# Interface substitutions in a minibinder against a Mycobacteriales ACT domain-containing protein

Target, an ACT domain-containing protein from Mycobacteriales (possibly a single domain of it): MRTAVVRVGVDPAGELGAEQLSDGMATLRELLGDRGAEVLDNQLAELPAHRREVEVLIAGDDAPELQAIAMDLCAKAFGTSPAAGVVTFVSRGTDEDVRGVLAGFGLTGDIERTVDGEGWDVVTVTLDKADLARIPESRVHTALEASLNCEVHIRTV

Starting minibinder, 91 residues: MSPLSKLIEILEEILDAIKNGEDFEKIAKENLDEAIELLEKLKKKYSEETLLILIQAYFIEMVKEIDKKEDVDATPIMEFFRKLRRFVKKR

Predicted starting complex, target first:
């Protein structure tokens, strides 16, 4: 099961004052806590209405479902008609995640996990040099680092 | 603004530069030291796991935007986030 960062515009019409935004955030945090989820406190009152967006951290695999949950809780907490924002899935960095990223490029490769001399986890992915003729290695490398949330090295053979 | 709002603003500025075809490498480099200072303050309030999730989410969205473009090198973004990740994990 993955974690998502779900962004929700909680006061797009600019209807709420500072006290109402603070009360809404406290209520939202309580509602999310009941589900084992979290919201980051970005002090909405300091932001113009179109930037009053919360970041909800919630476990799940279904983007429409998680967005609906986050939207509903924000509506209840703030008493507004929230706006849907971006849903970003943060992977756990498993070998299955690596294979998924590679498959998106039409690639397969061997995976090796090590610890470097400074103690940082490193994932080495070995790819066939011929497969990279049409795909920049740097694009594969960056996609893997983003998905795995750790240092990735590409080896070609 | 709060340290969190300032950090999000930096990350959004980089993301917007990518979307608009601007010099995102320069913006990332110019803001790296401040982003690290903000993360230092945020480590007092948020867990390592929470901060890693936040920065990873922005990294993923930046890669998605770069992937929409041809001939854009994502290496500067990868290096920026590698430094942030290492800082968050540092004891």
């Amino acid at each position: 099961m993955r974690t998502a960062v779900v962004r929700v515009g909680v006061d797009p019409a600019g209807e709420l004052g500072a006290e109402q935004l603070s009360d809404g955030m406290a209520t939202l945090r309580e509602l999310l806590g009941d589900r084992g989820a979290e919201v980051l406190d970005n002090q909405l009152a300091e932001l113009p209405a179109h930037r009053r967006e919360v970041e909800v951290l919630i476990a799940g695999d279904d983007a429409p479902e998680l967005q609906a949950i986050a939207m509903d809780l924000c509506a209840k907490a703030f008493g507004t008609s929230p706006a849907a924002g971006v849903v970003t899935f943060v992977s756990r960095g498993t070998d299955e995640d690596v294979r998924g990223v590679l498959a998106g490029f039409g690639l397969t490769g061997d995976i090796e996990r090590t610890v470097d001399g400074e103690g940082w986890d490193v994932v080495t992915v070995t790819l066939d040099k011929a497969d990279l003729a049409r795909i920049p290695e740097s694009r594969v490398h960056t996609a893997l680092e983003a998905s795995l949330n750790c240092e990735v090295h590409i080896r070609t053979v | 603004m709060s340290p969190l709002s300032k950090l999000i603003e930096i990350l959004e500025e980089i993301l917007d530069a990518i979307k608009n075809g601007e010099d995102f490498e320069k913006i990332a480099k110019e803001n790296l030291d401040e982003a690290i200072e903000l993360l230092e303050k945020l480590k007092k309030k948020y867990s390592e796991e929470t901060l890693l999730i936040l920065i990873q989410a922005y990294f993923i969205e930046m890669v998605k935007e770069i992937d929409k473009k041809e001939d854009v090198d994502a290496t500067p973004i990868m290096e920026f986030f590698r430094k942030l990740r290492r800082f968050v994990k540092k004891r």

## The binding site

The site spans a β-sheet, an adjacent helix and nearby loops. Binder helix 3 lies across target strand residues V5, L40, L57, T88 and V90 and reaches the target helix carrying R139, T142, E145 and A146. Binder helix 1 meets the target's D41–Q43 loop, while helix 4 presents arginines to target E145 and E151.

All structures and effects described here are computed, not measured experimentally. Each design is built from, and compared with, the current lead, initially the starting minibinder.

## The sheet and its flanking loops

Design 1 combines S5→M and T50→V, which seem to hurt predicted binding. Binder S5 hydrogen-bonds to the backbone of target N42, and binder T50 to target E38. Methionine instead rests against target N42 and L47, and valine against L57. Nonpolar contact may not repay the lost hydrogen bonds, although neither substitution is tested alone.

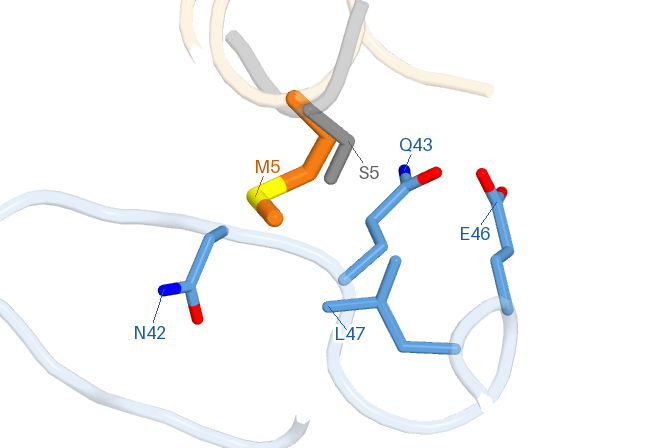
Binder S5→M beside target N42, Q43, E46 and L47, with the old side chain in gray, the new one in orange and target residues in blue. Dashes in these pictures mark polar contacts in a single prediction; the text counts only contacts that most of the models share.

As a variant of the current lead, design 2, with R82→Y and K89→E, is a weaker binder in the model. Binder R82 forms salt bridges with target E145 and E151, whereas tyrosine finds no stable partner, and binder R85 also loses its bridge to E145. The new glutamate still touches target W120. Removing positive charge beside this acidic patch plausibly explains the decline.

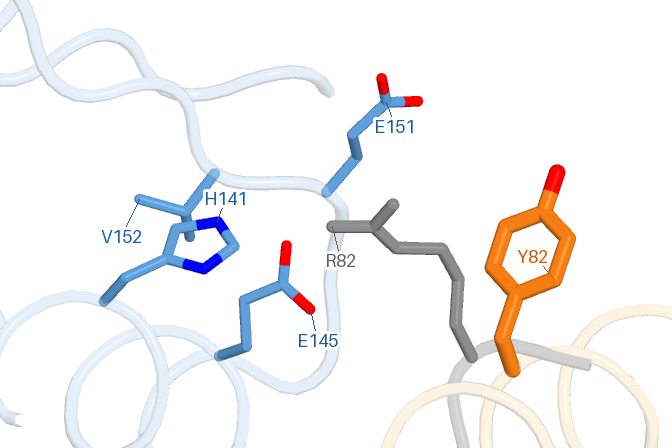
Binder R82→Y with target H141, E145, E151 and V152.

In design 3, L54→I and R86→S leave predicted affinity essentially unchanged. Isoleucine keeps the contact with target L40 and adds V5. Serine gives up the arginine's contacts with target W120 and E151, and binder R82 also loses its bridge to E151. The gains and losses may cancel or may each be small, and neither substitution is retained.

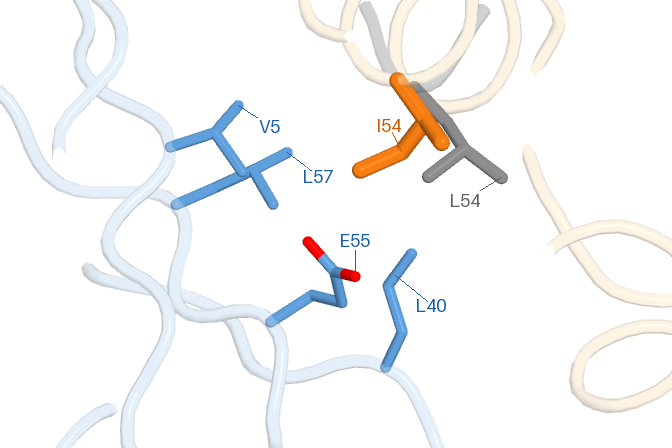
Binder L54→I with target V5, L40, E55 and L57.

## The target helix and neighbouring strands

Once K29→E and F59→M are made, design 4 is expected to hold the target about as tightly as the current lead. Binder position 29 has no lasting target contact in either form. Methionine preserves the phenylalanine's contacts with target E145 and A146 but not T142, suggesting that the ring is dispensable. The starting sequence remains the current lead.

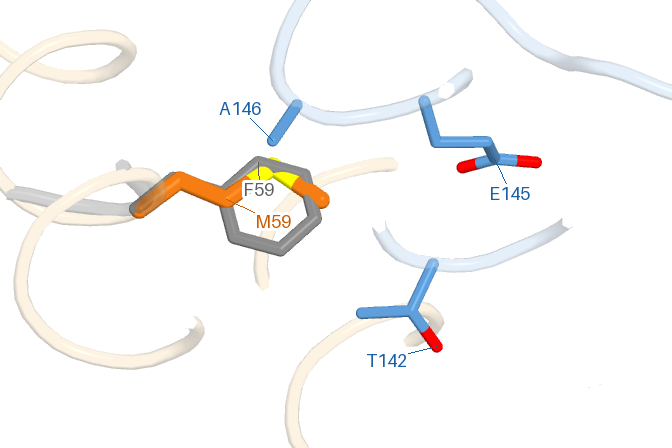
Binder F59→M with target T142, E145 and A146.

The complex formed by design 5, bearing I53→K and D67→F, is predicted to be tighter. Lysine touches the same target residues as isoleucine (T3, L57 and V90), presumably through its aliphatic stem. Phenylalanine trades the aspartate's salt bridge with target R139 for a backbone hydrogen bond to that residue and packing against R139, T142 and A143. Broader coverage of the helix is a plausible cause, but the two effects are not separated. This design becomes the current lead.

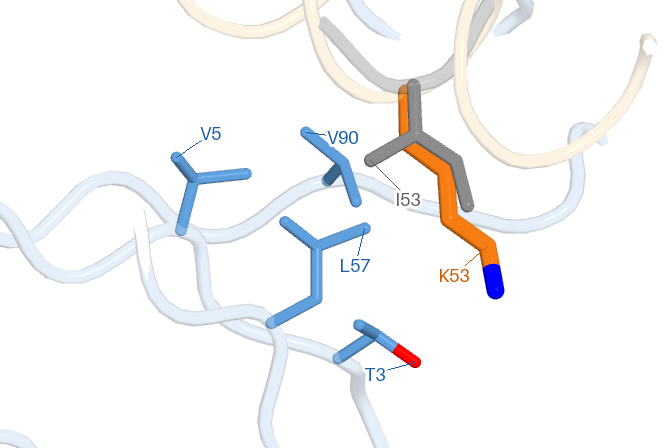
Binder I53→K with target T3, V5, L57 and V90.

In design 6, A74→P and M78→R raise predicted affinity. Alanine touches only target T142, while proline also reaches S138 and R139. Arginine preserves the methionine's packing against target H141, T142 and E145 and adds hydrogen bonds to T142 and the S138 backbone. Nearby, the backbone of binder I66 bonds to target R139, and binder F67 reaches target F105. This helix appears to suit a long side chain with a hydrogen-donating tip, and proline may stiffen the binder locally. Both substitutions are carried forward.

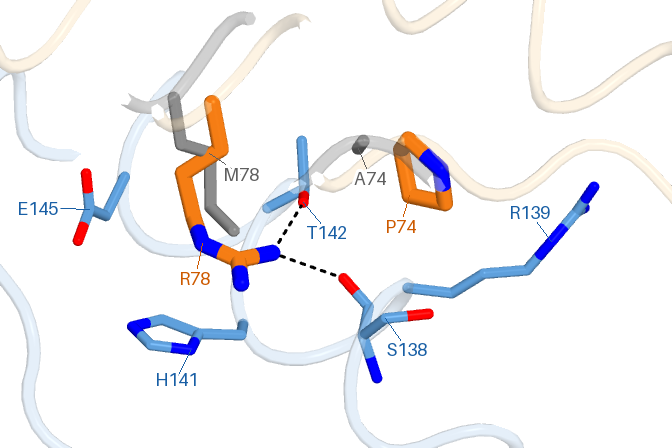
Binder M78→R and A74→P with target S138, R139, H141, T142 and E145.

Design 7 introduces L52→M and E61→Q, which seem neutral for computed binding. Binder residue 52 goes from grazing target N149 to making a backbone hydrogen bond with it. Glutamine stays against target V86 but exchanges the glutamate's hydrogen bond to T88 for one to R7, possibly an even trade. Design 6 remains the current lead.

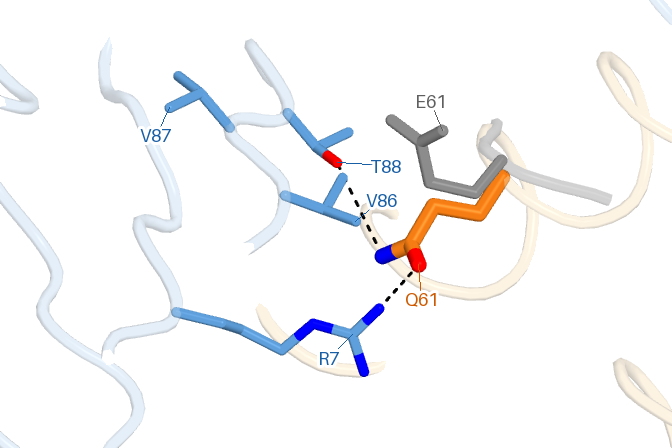
Binder E61→Q with target R7, V86, V87 and T88.

## The periphery

Design 8, the variant carrying I14→V and R91→K, is modelled as an equally effective binder. Neither position engages the target consistently before or after these conservative substitutions, which fits the result. They are not retained.

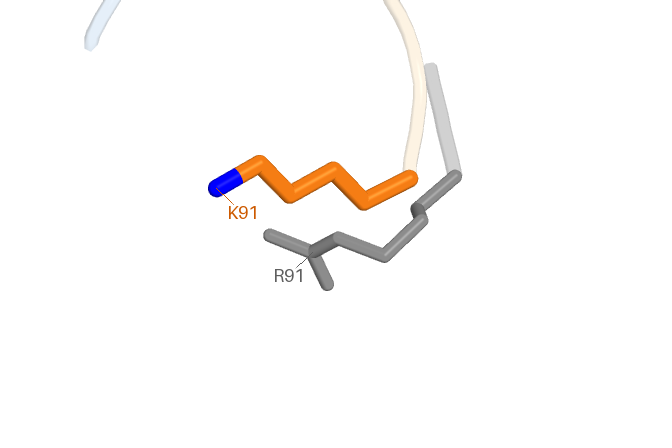
Binder R91→K, with no target residue close enough to be drawn.

With S5→N and K41→E in place, design 9 is expected to bind about as firmly as the current lead. Asparagine replaces the serine's bond to the target N42 backbone with hydrogen bonds to target N42, E46 and the Q43 backbone, and also touches L47. Binder position 41 stays out of the interface. The richer network brings no evident benefit, perhaps because exposed polar groups bond equally well to water, and the pair is set aside.

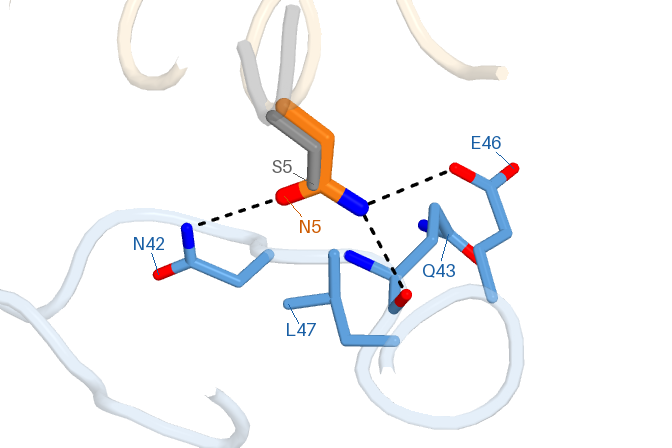
Binder S5→N with target N42, Q43, E46 and L47.

## The centre of the interface and its margins

Design 10, bearing Q56→E and R82→E, is predicted to form a much looser complex. Binder Q56 nestles against target V90 and N149, hydrogen-bonding to N149 and the backbone of A146 and S147. Binder R82 pairs with target E145. Neither glutamate holds any stable contact, and the binder shifts on the target. A carboxylate cannot donate hydrogen bonds to backbone carbonyls as an amide can, and at position 82 it is probably repelled by the acidic patch.

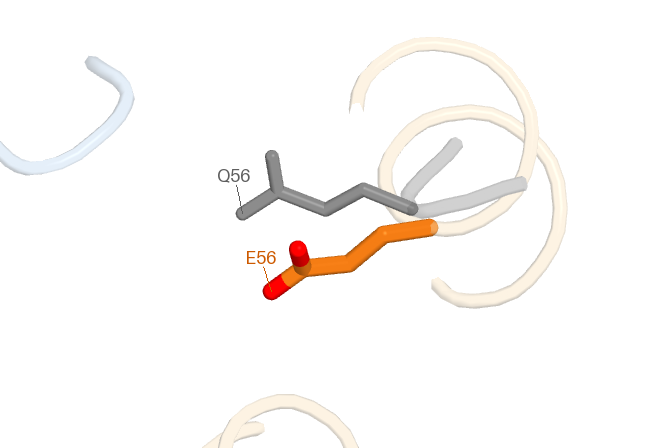
Binder Q56→E, with the old binder overlaid on the new pose and no target residue close enough to be drawn.

In design 11, K53→I and R78→L lower predicted affinity. The restored isoleucine meets the same target residues as lysine. Leucine touches only target T142, forfeiting the arginine's hydrogen bonds and its contacts with H141 and E145. The bonds from binder Q56 to target N149 and from binder I66 to target R139 also disappear. The contacts point toward position 78, without excluding a contribution from position 53.

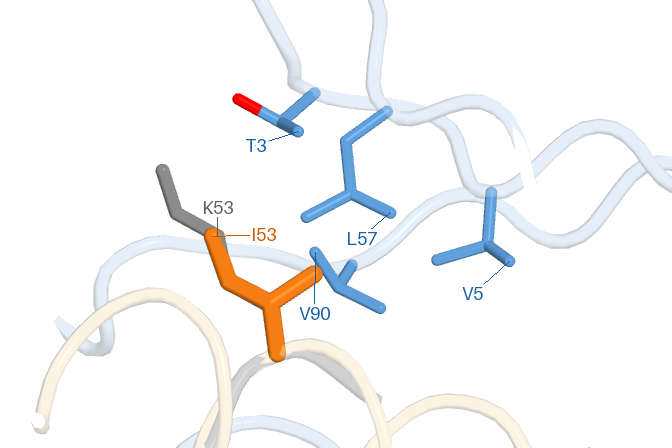
Binder K53→I with target T3, V5, L57 and V90.

Once S2→A and I60→P are made, design 12 is expected to hold the target far more loosely. Alanine reproduces the serine's contacts with target Q43 and E46. Proline keeps target A146 but loses T88, from which binder E61 also disengages while gaining a salt bridge to target R7. Proline lacks a backbone amide hydrogen and probably distorts the middle of helix 3, whereas P74, early in helix 4, may be easier to accommodate.

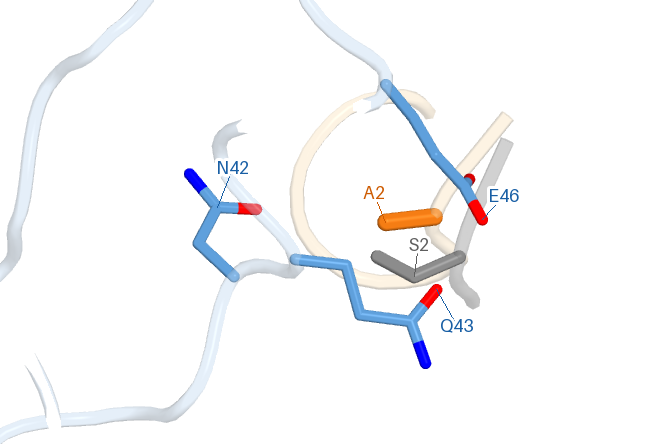
Binder S2→A with target N42, Q43 and E46.

Design 13 pairs R82→K with K90→A and appears binding-neutral in the model. Lysine remains against target E151 but lacks the salt bridge to E145, and binder residue 90 only brushes target W120 in either form. Taken with the tyrosine and glutamate variants, this suggests that positive charge at position 82 matters more than a particular salt bridge. The current lead is still design 6.

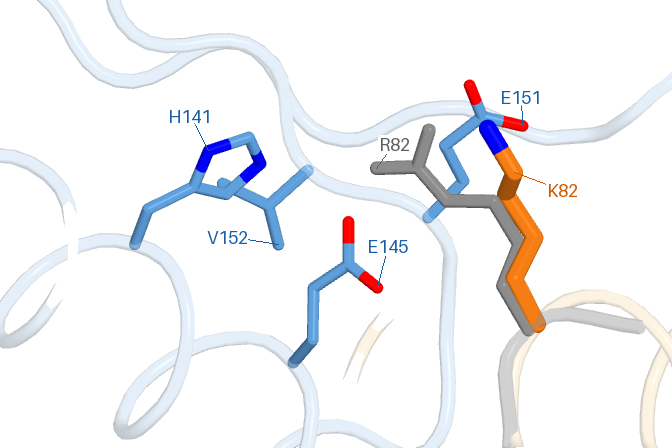
Binder R82→K with target H141, E145, E151 and V152.

As a variant of the current lead, design 14, with F59→V and R78→F, is predicted to be a weaker binder. Valine reaches only target A146. The new phenylalanine covers target T142, E145 and A146 but cannot supply the arginine's hydrogen bonds, and binder F67 loses touch with target F105 and A143. Nonpolar coverage does not appear to replace the polar interactions here.

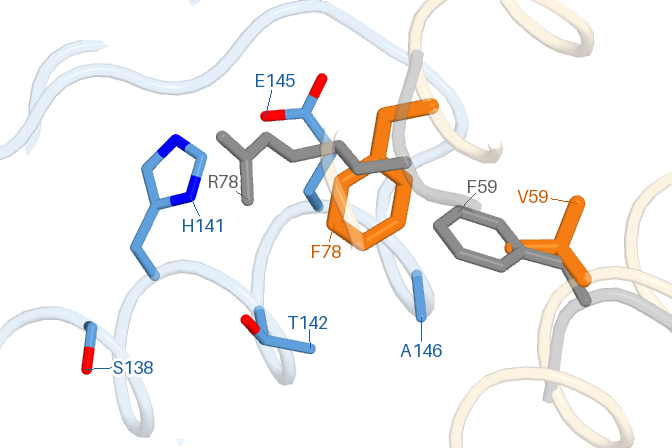
Binder R78→F and F59→V with target S138, H141, T142, E145 and A146.

In design 15, L4→M and F59→I keep computed affinity about level. Methionine occupies the leucine's place against target L40, D41 and N42. Isoleucine, like valine before it, contacts only target A146, so reduced packing at binder position 59 seems tolerable with R78 present. Neither substitution is adopted.

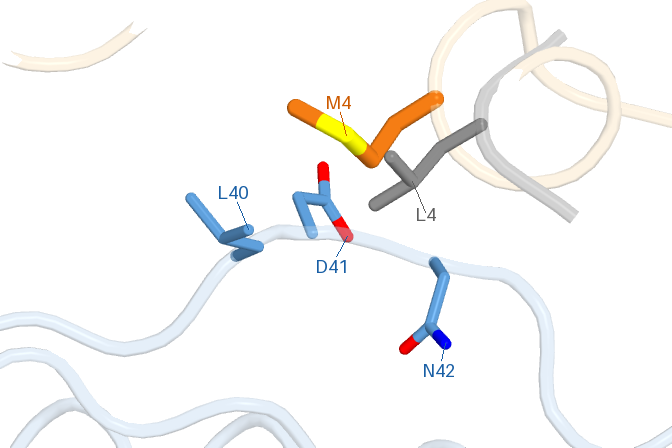
Binder L4→M with target L40, D41 and N42.

With F59→M and R78→M in place, design 16 is expected to bind more loosely than the current lead. Binder M59 touches only target A146, while binder M78 lies against target T142 and E145 without hydrogen bonding. Binder I66 again loses its bond to target R139. Because position 59 accepts changes in designs 4 and 15, the loss of arginine is the likelier cause.

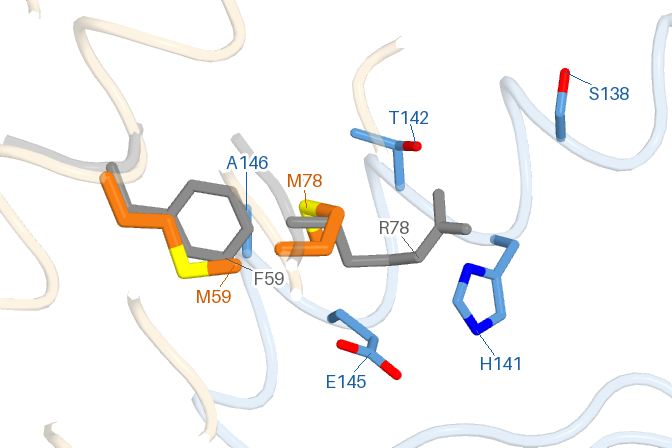
Binder R78→M and F59→M with target S138, H141, T142, E145 and A146.

The complex formed by design 17, bearing Q56→E and R86→M, is predicted to be far looser. Glutamate again loses the glutamine's whole network, and methionine keeps neither the contact with target W120 nor the salt bridge to E151. Design 3 tolerates the same losses at binder position 86, so Q56→E, shared with design 10, is probably the main cause.

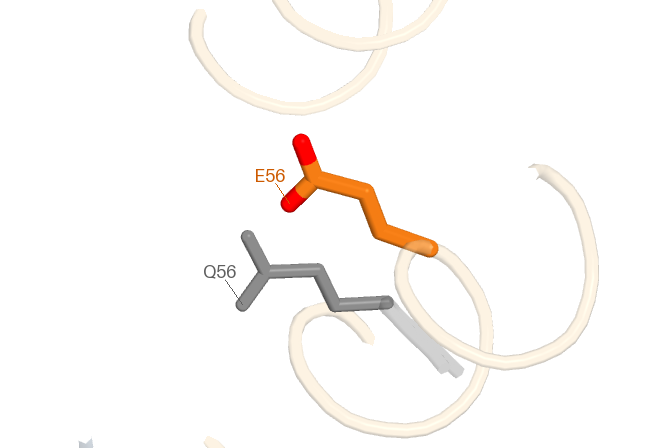
Binder Q56→E, with the old binder superposed on the new pose and no target residue near enough to be shown.

## The complete interface

Design 6 is the best overall. It carries I53→K, D67→F, A74→P and M78→R, has a confidently modelled interface, and is predicted to bind better than the starting minibinder.

Final sequence: MSPLSKLIEILEEILDAIKNGEDFEKIAKENLDEAIELLEKLKKKYSEETLLKLIQAYFIEMVKEIFKKEDVDPTPIREFFRKLRRFVKKR

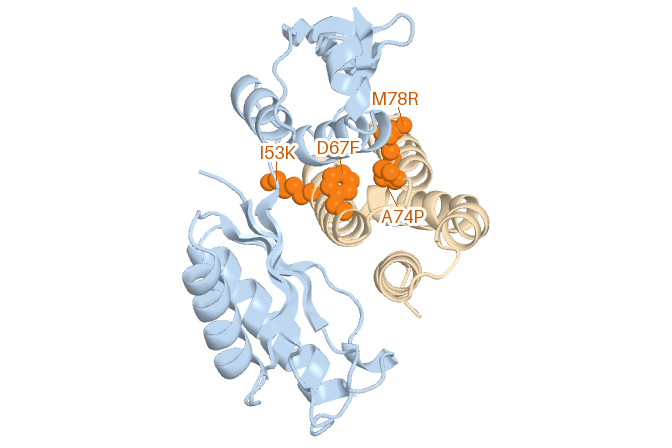
The whole final complex, with the target in pale blue, the binder in pale orange and side chains that differ from the start as orange spheres.

Because the substitutions come in pairs, preferences at single positions are inferences. The predictions favor an unbroken binder helix 3, with glutamine at 56 bonding to target A146, S147 and N149, and a nonpolar residue such as isoleucine at 60 against target T88 and A146. Along the target helix, they favor arginine at binder position 78, which both packs and donates hydrogen bonds, together with proline at 74. Phenylalanine at 67 is favored in combination with lysine at 53. A positive side chain at 82 suits the target's acidic E145 and E151, and hydrogen-bonding residues at binder positions 5 and 50 are preferred over the nonpolar pair tested.

Binder positions 4, 54 and 59 appear to accept other hydrophobic residues, and extra hydrogen bonds at the rim offer no clear gain. The predictions disfavor glutamate at 56, proline at 60, nonpolar replacements for R78 and the loss of positive charge at 82.